User: The target is a UrcA family protein from a Deltaproteobacteria bacterium.

Target sequence: MLRTGSRLIVIGLGLGLAVGACKRDPAAAPPCGAVGSKLLVIARNNLDGGKAQHDDTTRRAVLAQLPAMRDALVHACEDTRWSEGVRRCMVAAVDHSAFEACRAQLTDAQRQALERRGSGSR

Starting nanobody sequence: QVQLVESGGGLVQAGGSLRLSCAASGFTSSPFAMAWYRQAPGKEREWVAAIYTIFGGKKYADSVKGRFTISRDNAKNTVYLQMNSLKPEDTAVYYCYVLVSDDYWGQGTQVTVSA

Predicted structure:
């Protein structure tokens, strides 16, 4: 109830939840680093929970190279200037399928640049 | 529930080409990697090539680099191995491999390269 605060809201003075306005980050586009961090979270959550039944060479390779894969993703994102839409899509992804689907918003040139960085020296 | 069906193997003369296909179905989420392995008679199964679906990155064993190309059709969940300049040493049963949370193996397809 602060009448001067305002609003009403009870809310007030421009503070409280609304401050929420202050509390809530403006809708700034996530940086490329946040996209890379999301990749790590998704990959580790999915692959650490699975069980290898036979030869796990590919699983071990994926897990061992996750930091390099994240760096390649971040550098491609920065160097080819992925749009805010792509970056928001990827950071909001709840699983690997949603993350991968965001790649449809990349141009062919952006996808090729990412593939070159992901292929590395092999 | 999950099925991997390989095709495209056969007999070919050295210097020839074959294209292997692996149709993957029954998955509830996108794979993190798709790969080809092979096993020659009397030898252990060895990795040949992989595609990492997160960025489409491709990696190859040194013995096939420059001759084999792995690729993927995301819409059909199909992975391919284009094998060019085949050598008798490439003779093996080739297995499709898919990594989601668990790993899955195909039944294998025979590739025989005659001198």
């Amino acid at each position: 109830m602060l009448r001067t605060g305002s609003r009403l809201i009870v809310i007030g003075l421009g503070l409280g939840l609304a401050v929420g306005a202050c509390k809530r980050d403006p809708a700034a586009a996530p940086p490329c680093g946040a996209v890379g961090s999301k990749l790590l979270v998704i990959a580790r959550n999915n692959l650490d929970g699975g069980k290898a039944q036979h030869d796990d060479t590919t699983r071990r390779a994926v897990l061992a190279q996750l930091p390099a894969m994240r760096d390649a993703l971040v550098h491609a994102c920065e160097d080819t200037r992925w749009s805010e839409g792509v970056r928001r899509c990827m950071v909001a992804a709840v699983d690997h399928s949603a993350f991968e689907a965001c790649r449809a918003q990349l141009t062919d040139a952006q996808r090729q640049a990412l593939e070159r960085r992901g292929s590395g020296s092999r | 529930q999950v099925q991997l069906v390989e095709s495209g193997g056969g007999l070919v003369q050295a210097g020839g080409s074959l294209r292997l296909s692996c149709a993957a179905s029954g998955f509830t989420s996108s794979p993190f990697a798709m790969a080809w392995y092979r096993q020659a008679p009397g030898k252990e199964r060895e990795w040949v090539a992989a595609i990492y679906t997160i960025f489409g990155g491709k990696k190859y064993a040194d013995s096939v680099k420059g001759r084999f190309t792995i690729s993927r059709d995301n819409a059909k969940n199909t992975v391919y191995l284009q094998m060019n300049s085949l050598k008798p040493e490439d003779t093996a049963v080739y297995y499709c491999y898919v990594l989601v949370s668990d790993d899955y193996w195909g039944q294998g397809t025979q590739v025989t390269v005659s001198a």

Model: All structures and binding effects described here come from computational prediction, with none measured in a laboratory.

User: Numbering each chain sequentially, what do the binder edits P31->H in CDR1 and G56->Y in CDR2 do?

Model: The variant ranks worse than the starting sequence. H31 keeps proline's backbone hydrogen bond to target H96, and Y56 packs against target R103 and E115, which glycine only grazes. However, binder S30 loses hydrogen bonds to target H96 and E100, and binder F32 leaves target I42. The new packing may not repay that loosening of CDR1.

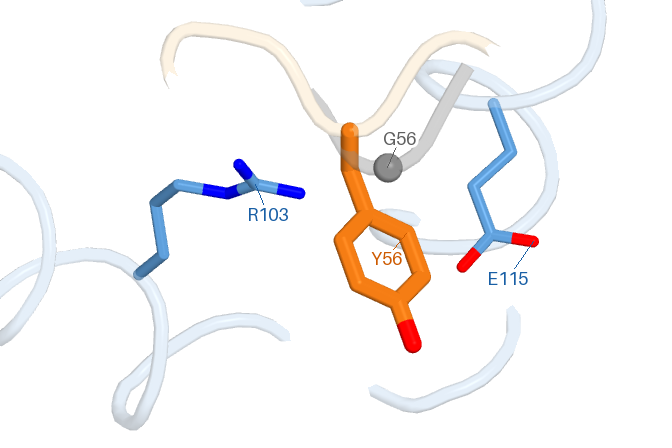
G56->Y beside target R103 and E115, with the old side chain gray, the new one orange and target residues blue. Only one of the repeated predictions is pictured each time, with dashes for its possible hydrogen bonds; the description keeps to bonds found in a majority of the models.

User: What about F32->P in CDR1 with I54->L in CDR2?

Model: Predicted affinity falls. The binder's F32 ring lies against target I42, A43, N46, L47 and H96, whereas proline reaches only N46 and H96. L54 adds packing on target F99 and E100, but binder P31 and T53 each lose a backbone hydrogen bond. Giving up the ring's hydrophobic contacts is a plausible cost, though the edits are not separated.

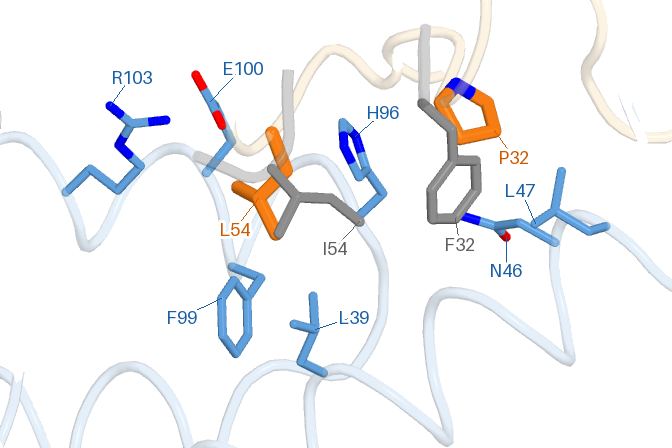
I54->L and F32->P among target L39, N46, L47, H96, F99 and E100.

User: And S29->G in CDR1 with Y52->S in CDR2?

Model: This pair ranks lower than the parent sequence. Position 29 only brushes target S97 either way, although binder S30 loses its backbone hydrogen bond there. Y52 covers target V62 and M69, while the small, polar serine hardly reaches M69, probably leaving that nonpolar patch poorly covered.

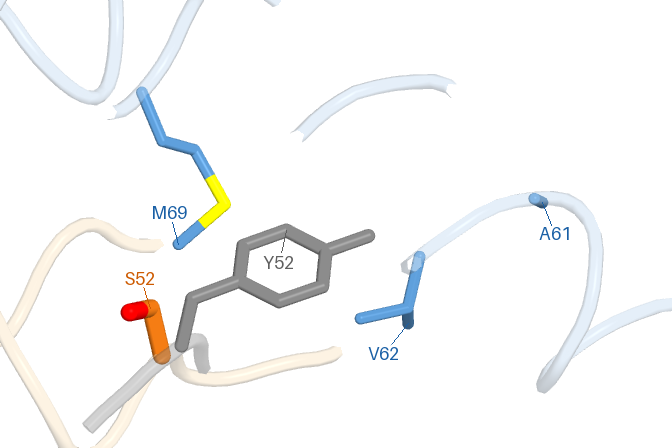
Y52->S near target A61, V62 and M69.

User: How does F55->V in CDR2 fare with L99->W in CDR3?

Model: The combination is expected to reduce affinity. V55 keeps target L114 and G118 and trades M69 for L73. W99 keeps target L47 and V62, drops R59 and reaches A43 and N46. Binder F32 meanwhile loses N46 and L47, suggesting that the bulky tryptophan crowds it aside, and framework Y37 loses a hydrogen bond to target T58.

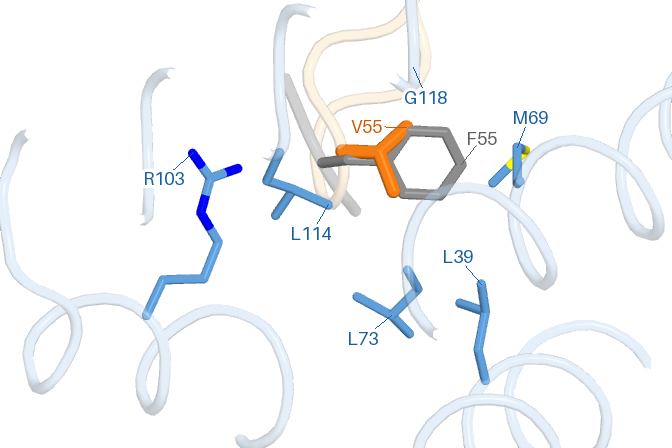
F55->V among target L39, M69, L73, L114 and G118.

User: What happens with S30->H in CDR1 and Y97->W in CDR3?

Model: Together they are predicted to diminish binding. W97 adds a hydrogen bond to target T58 and packing on V62. But S30 hydrogen-bonds to target H96, S97 and E100, and histidine retains only the E100 bond. Binder P31 also loses its bond to H96, and F32 shifts. A small serine may fit this polar network more easily.

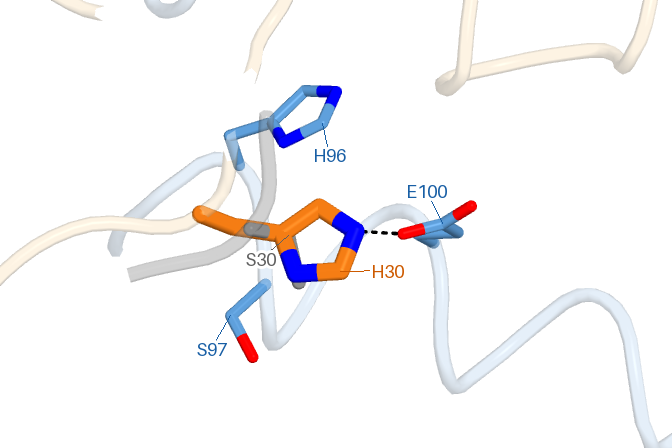
S30->H beside target H96, S97 and E100.

User: What about P31->L with F32->Y, both in CDR1?

Model: The variant ranks far worse. Its placement on the target is too uncertain for contacts to be read. In the parent sequence, P31 bonds through its backbone to target H96 and F32 occupies a largely hydrophobic patch. Losing proline's rigidity or burying a hydroxyl could be costly, but both explanations are conjecture.

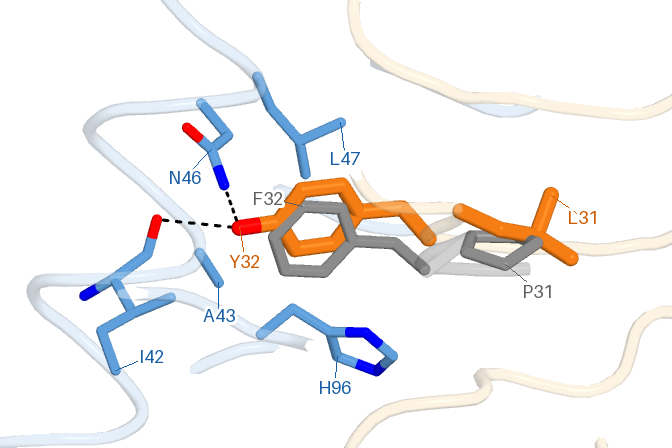
F32->Y and P31->L with target I42, A43, N46, L47 and H96.

User: And T53->A in CDR2 with V100->F in CDR3?

Model: Predicted affinity drops. A53 preserves the backbone hydrogen bond to target R103, which needs no particular side chain. Binder V100 is only marginally in contact with target L47, while F100 packs on target H96. Binder F32 loses target I42, but these small shifts do not clearly explain the result.

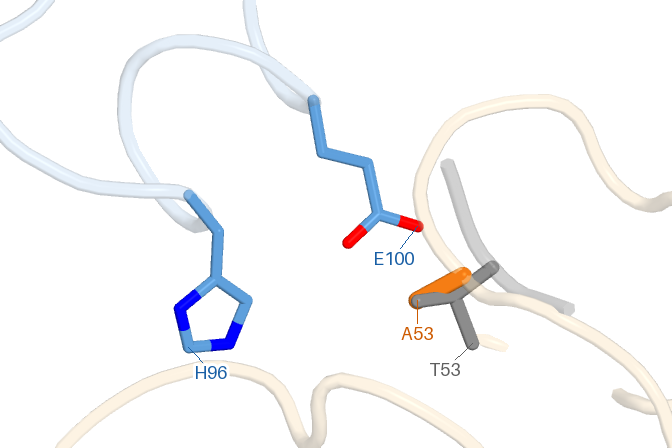
T53->A near target H96 and E100.

User: What does D103->S in CDR3 do alone?

Model: It ranks about the same, so the parent sequence stays. The aspartate skims target Q53, H54 and R59. Serine hydrogen-bonds to target D56, as binder Y97 now does too, while binder K58 loses its backbone bond to target S119. The gains and loss may cancel.

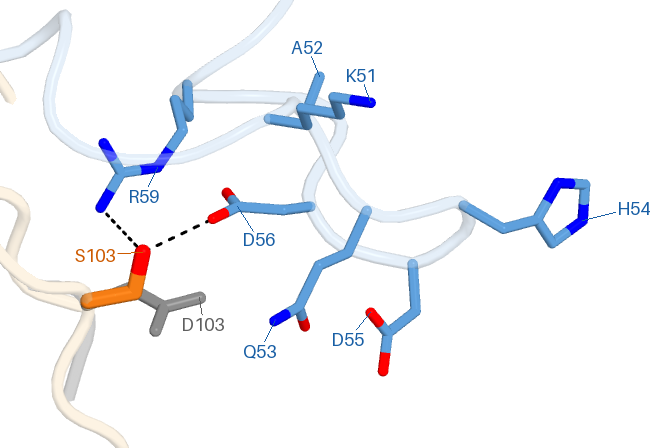
D103->S beside target Q53, H54, D56 and R59.

User: How about V100->I with S101->R, both in CDR3?

Model: Predicted affinity is essentially unchanged, and neither edit is kept. Like valine, I100 scarcely meets target L47. R101 replaces serine's hydrogen bond to the target N46 backbone with packing on that residue, and keeps the backbone bond to target R59. Elsewhere, some packing is gained, while framework R72 loses its salt bridge to target E100.

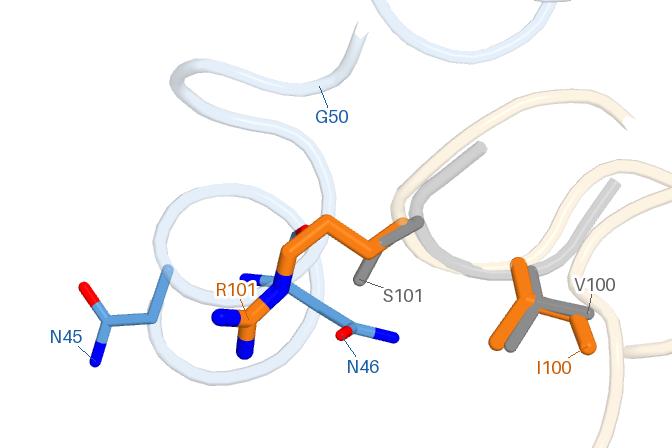
S101->R and V100->I near target N45, N46 and G50.

User: What does F55->L in CDR2 do alone?

Model: It is predicted to boost binding, and L55 enters the parent sequence. Leucine keeps phenylalanine's contacts with target M69, L114 and G118 and adds A72 and L73. Binder I54 moves from target H96 to M69, Y52 gains target A61, and Y97 hydrogen-bonds to target D56. A branched, flexible side chain seems to fit between these helices more comfortably than a flat ring.

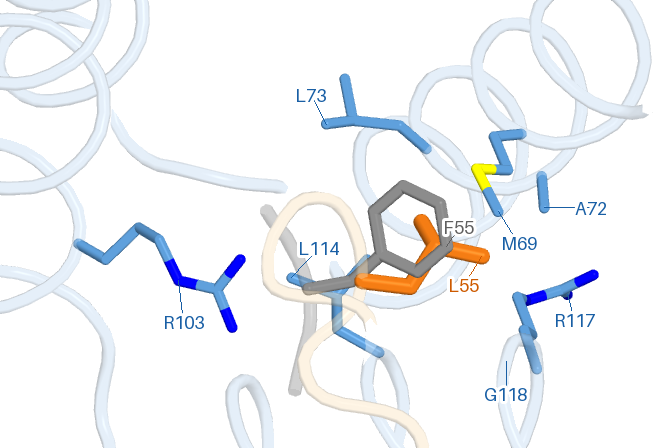
F55->L among target M69, A72, L73, L114 and G118.

User: What about T53->G with K59->P, both in CDR2?

Model: This variant ranks lower than the new parent sequence. G53 lacks threonine's backbone hydrogen bond to target R103. Position 59 is by now peripheral, with lysine grazing target G118 and G120, and proline S121. Binder Y52 gains a bond to target Q65 but loses A61, and L55 loses target A72. Glycine's freedom and proline's constraint could each reshape the loop.

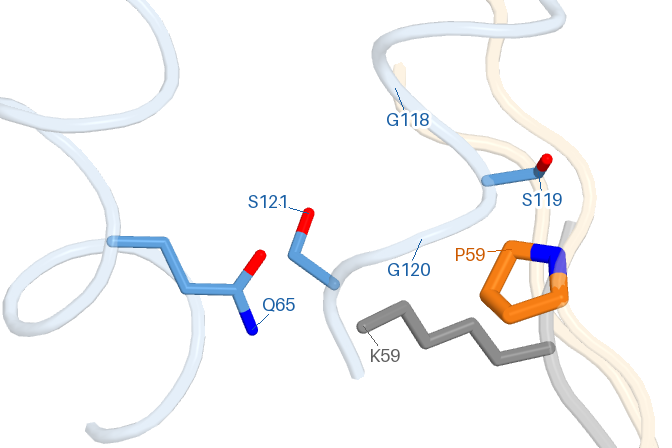
K59->P near target Q65, G118, S119, G120 and S121.

User: And S30->M in CDR1 with Y52->R in CDR2?

Model: Predicted affinity falls sharply. M30 keeps the backbone bonds to target H96 and S97 but cannot make serine's side-chain bonds to S97 and E100. R52 hydrogen-bonds to target Q65 and the G118 backbone, abandoning tyrosine's packing on A61, V62 and M69. Binder T53 and R72 also lose their polar links. Each edit appears to mismatch its site, one putting a nonpolar group among polar partners and the other a charge by a hydrophobic patch.

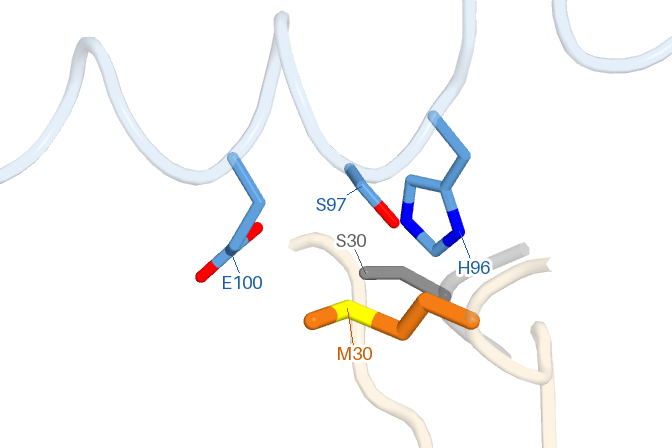
S30->M beside target H96, S97 and E100.

User: How does L55->V fare with G57->S, both in CDR2?

Model: The pair ranks better, and both edits join the parent sequence. V55 holds target M69, L114 and G118 but gives up A72 and L73. S57, like glycine, makes only glancing contact, now including target Q65 and M69. Binder Y52 gains packing on Q65, while R72 loses its salt bridge. The contacts do not readily explain the gain. Valine's earlier poor showing comes in a variant carrying W99, which may be responsible there.

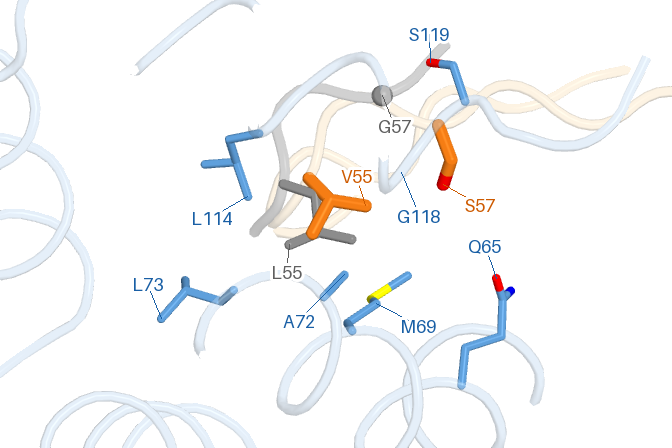
L55->V and G57->S among target Q65, M69, L114, G118 and S119.

User: What about P31->L in CDR1 with Y97->R in CDR3?

Model: These are expected to reduce affinity greatly. R97 keeps tyrosine's packing on target T58 and adds a hydrogen bond there and a salt bridge to target D56. Position 31 has little contact with target H96 either way, yet binder S30 loses its backbone bond to target S97, F32 loses target N46, and Y52 loses target A61. Both variants with L31 fare very poorly, hinting that proline shapes CDR1, though neither isolates it.

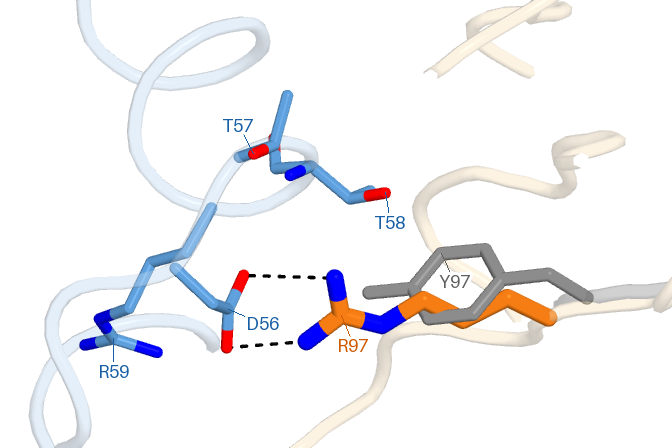
Y97->R beside target D56, T57, T58 and R59.

User: And S57->N in CDR2 with S101->G in CDR3?

Model: Predicted affinity rises, and the parent sequence takes both edits. Where S57 only brushes the surface, the longer asparagine hydrogen-bonds to target Q65 and packs on G118. G101 gives up serine's hydrogen bond to target N46 but retains the backbone bond to target R59. The amide's reach is an appealing explanation, although glycine may also help by relaxing CDR3.

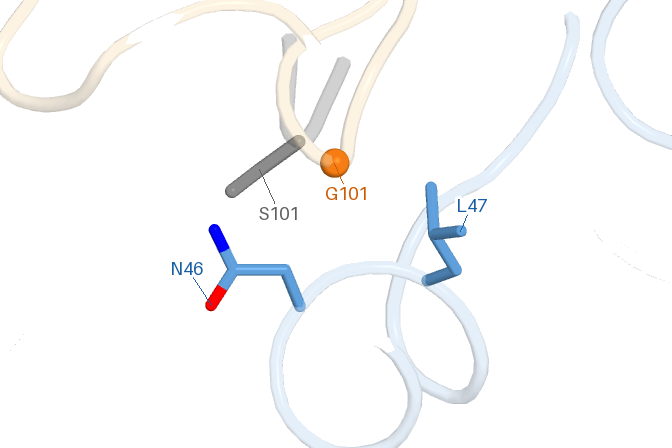
S101->G near target N46 and L47.

User: What happens with Y52->M and V55->F, both in CDR2?

Model: The variant ranks far lower. M52 keeps target V62 and Q65 and trades A61 for M69. F55 retains valine's contacts and adds target A72, while framework W47 gains target T57. This added packing does not explain the large drop, but the result agrees with leucine outranking phenylalanine at 55, and with the poor showing of every variant replacing Y52.

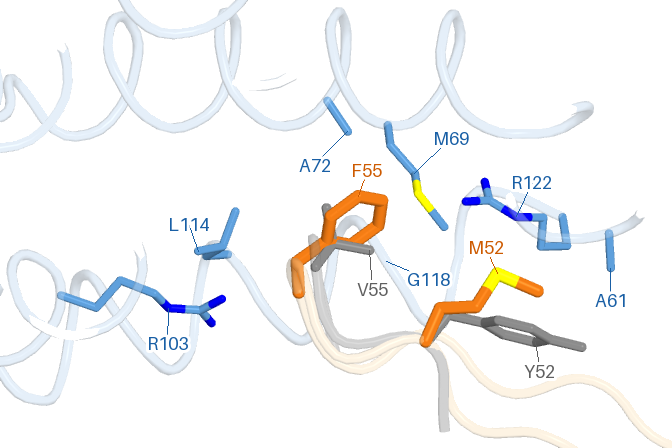
V55->F and Y52->M among target A61, M69, A72, L114 and G118.

User: What about G56->V in CDR2 with G101->R in CDR3?

Model: They are predicted to diminish binding. V56 packs on target E115, which glycine hardly reaches. R101 keeps the backbone bond to target R59, packs on G49 and G50, and hydrogen-bonds to the G49 backbone. These gains leave the decline unexplained. Since arginine at 101 appears in a neutral variant and both variants replacing G56 rank worse, the CDR2 turn may need that glycine.

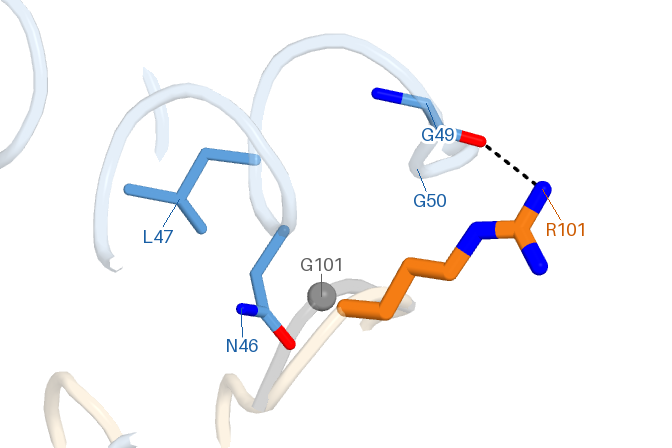
G101->R near target N46, L47, G49 and G50.

User: Which design ranks highest overall?

Model: The one carrying F55->V, G57->N and S101->G relative to the start. It ranks far better than the starting sequence, and its interface is predicted with confidence.

Final sequence: QVQLVESGGGLVQAGGSLRLSCAASGFTSSPFAMAWYRQAPGKEREWVAAIYTIVGNKKYADSVKGRFTISRDNAKNTVYLQMNSLKPEDTAVYYCYVLVGDDYWGQGTQVTVSA

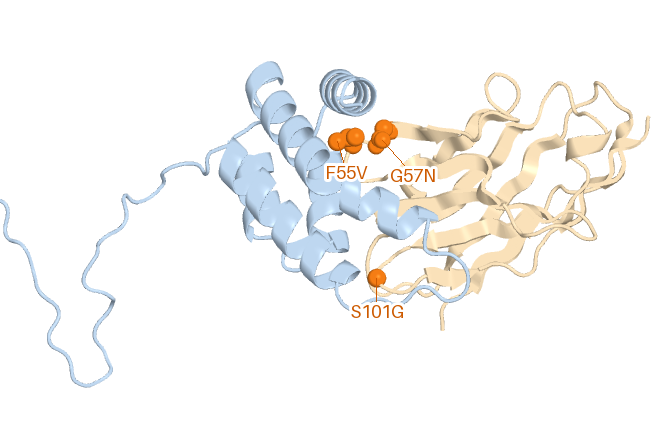
The whole final complex, with the target pale blue, the binder pale orange and side chains that differ from the start as orange spheres.

User: What does this target want from a binder?

Model: The predictions favor hydrophobic packing on its helices, bordered by hydrogen bonds, though paired edits leave most individual preferences tentative. In CDR1, they favor a small, polar S30 at target H96 and S97, proline at 31, and the F32 ring against target I42, A43, N46 and L47.

In CDR2, they favor aromatic Y52 over target A61, V62 and Q65, I54 against target L39 and M69, and a branched aliphatic residue at 55 against target M69, L114 and G118. Binder T53 and I54 bond through their backbones to target R103, G56 is best retained, and N57 offers an amide to target Q65.

In CDR3, binder Y97 rests on target T58 and L99 on target L47, R59 and V62, while position 101 bonds to R59 through its backbone and needs no side chain. Framework Y37 hydrogen-bonds to target T58, and R72 pairs with target E100.

The predictions argue against replacing P31, F32 or Y52, adding bulk at 30, 56 or 99, and returning phenylalanine to 55. Extra contacts alone are a poor guide, since many variants gain them and still rank lower.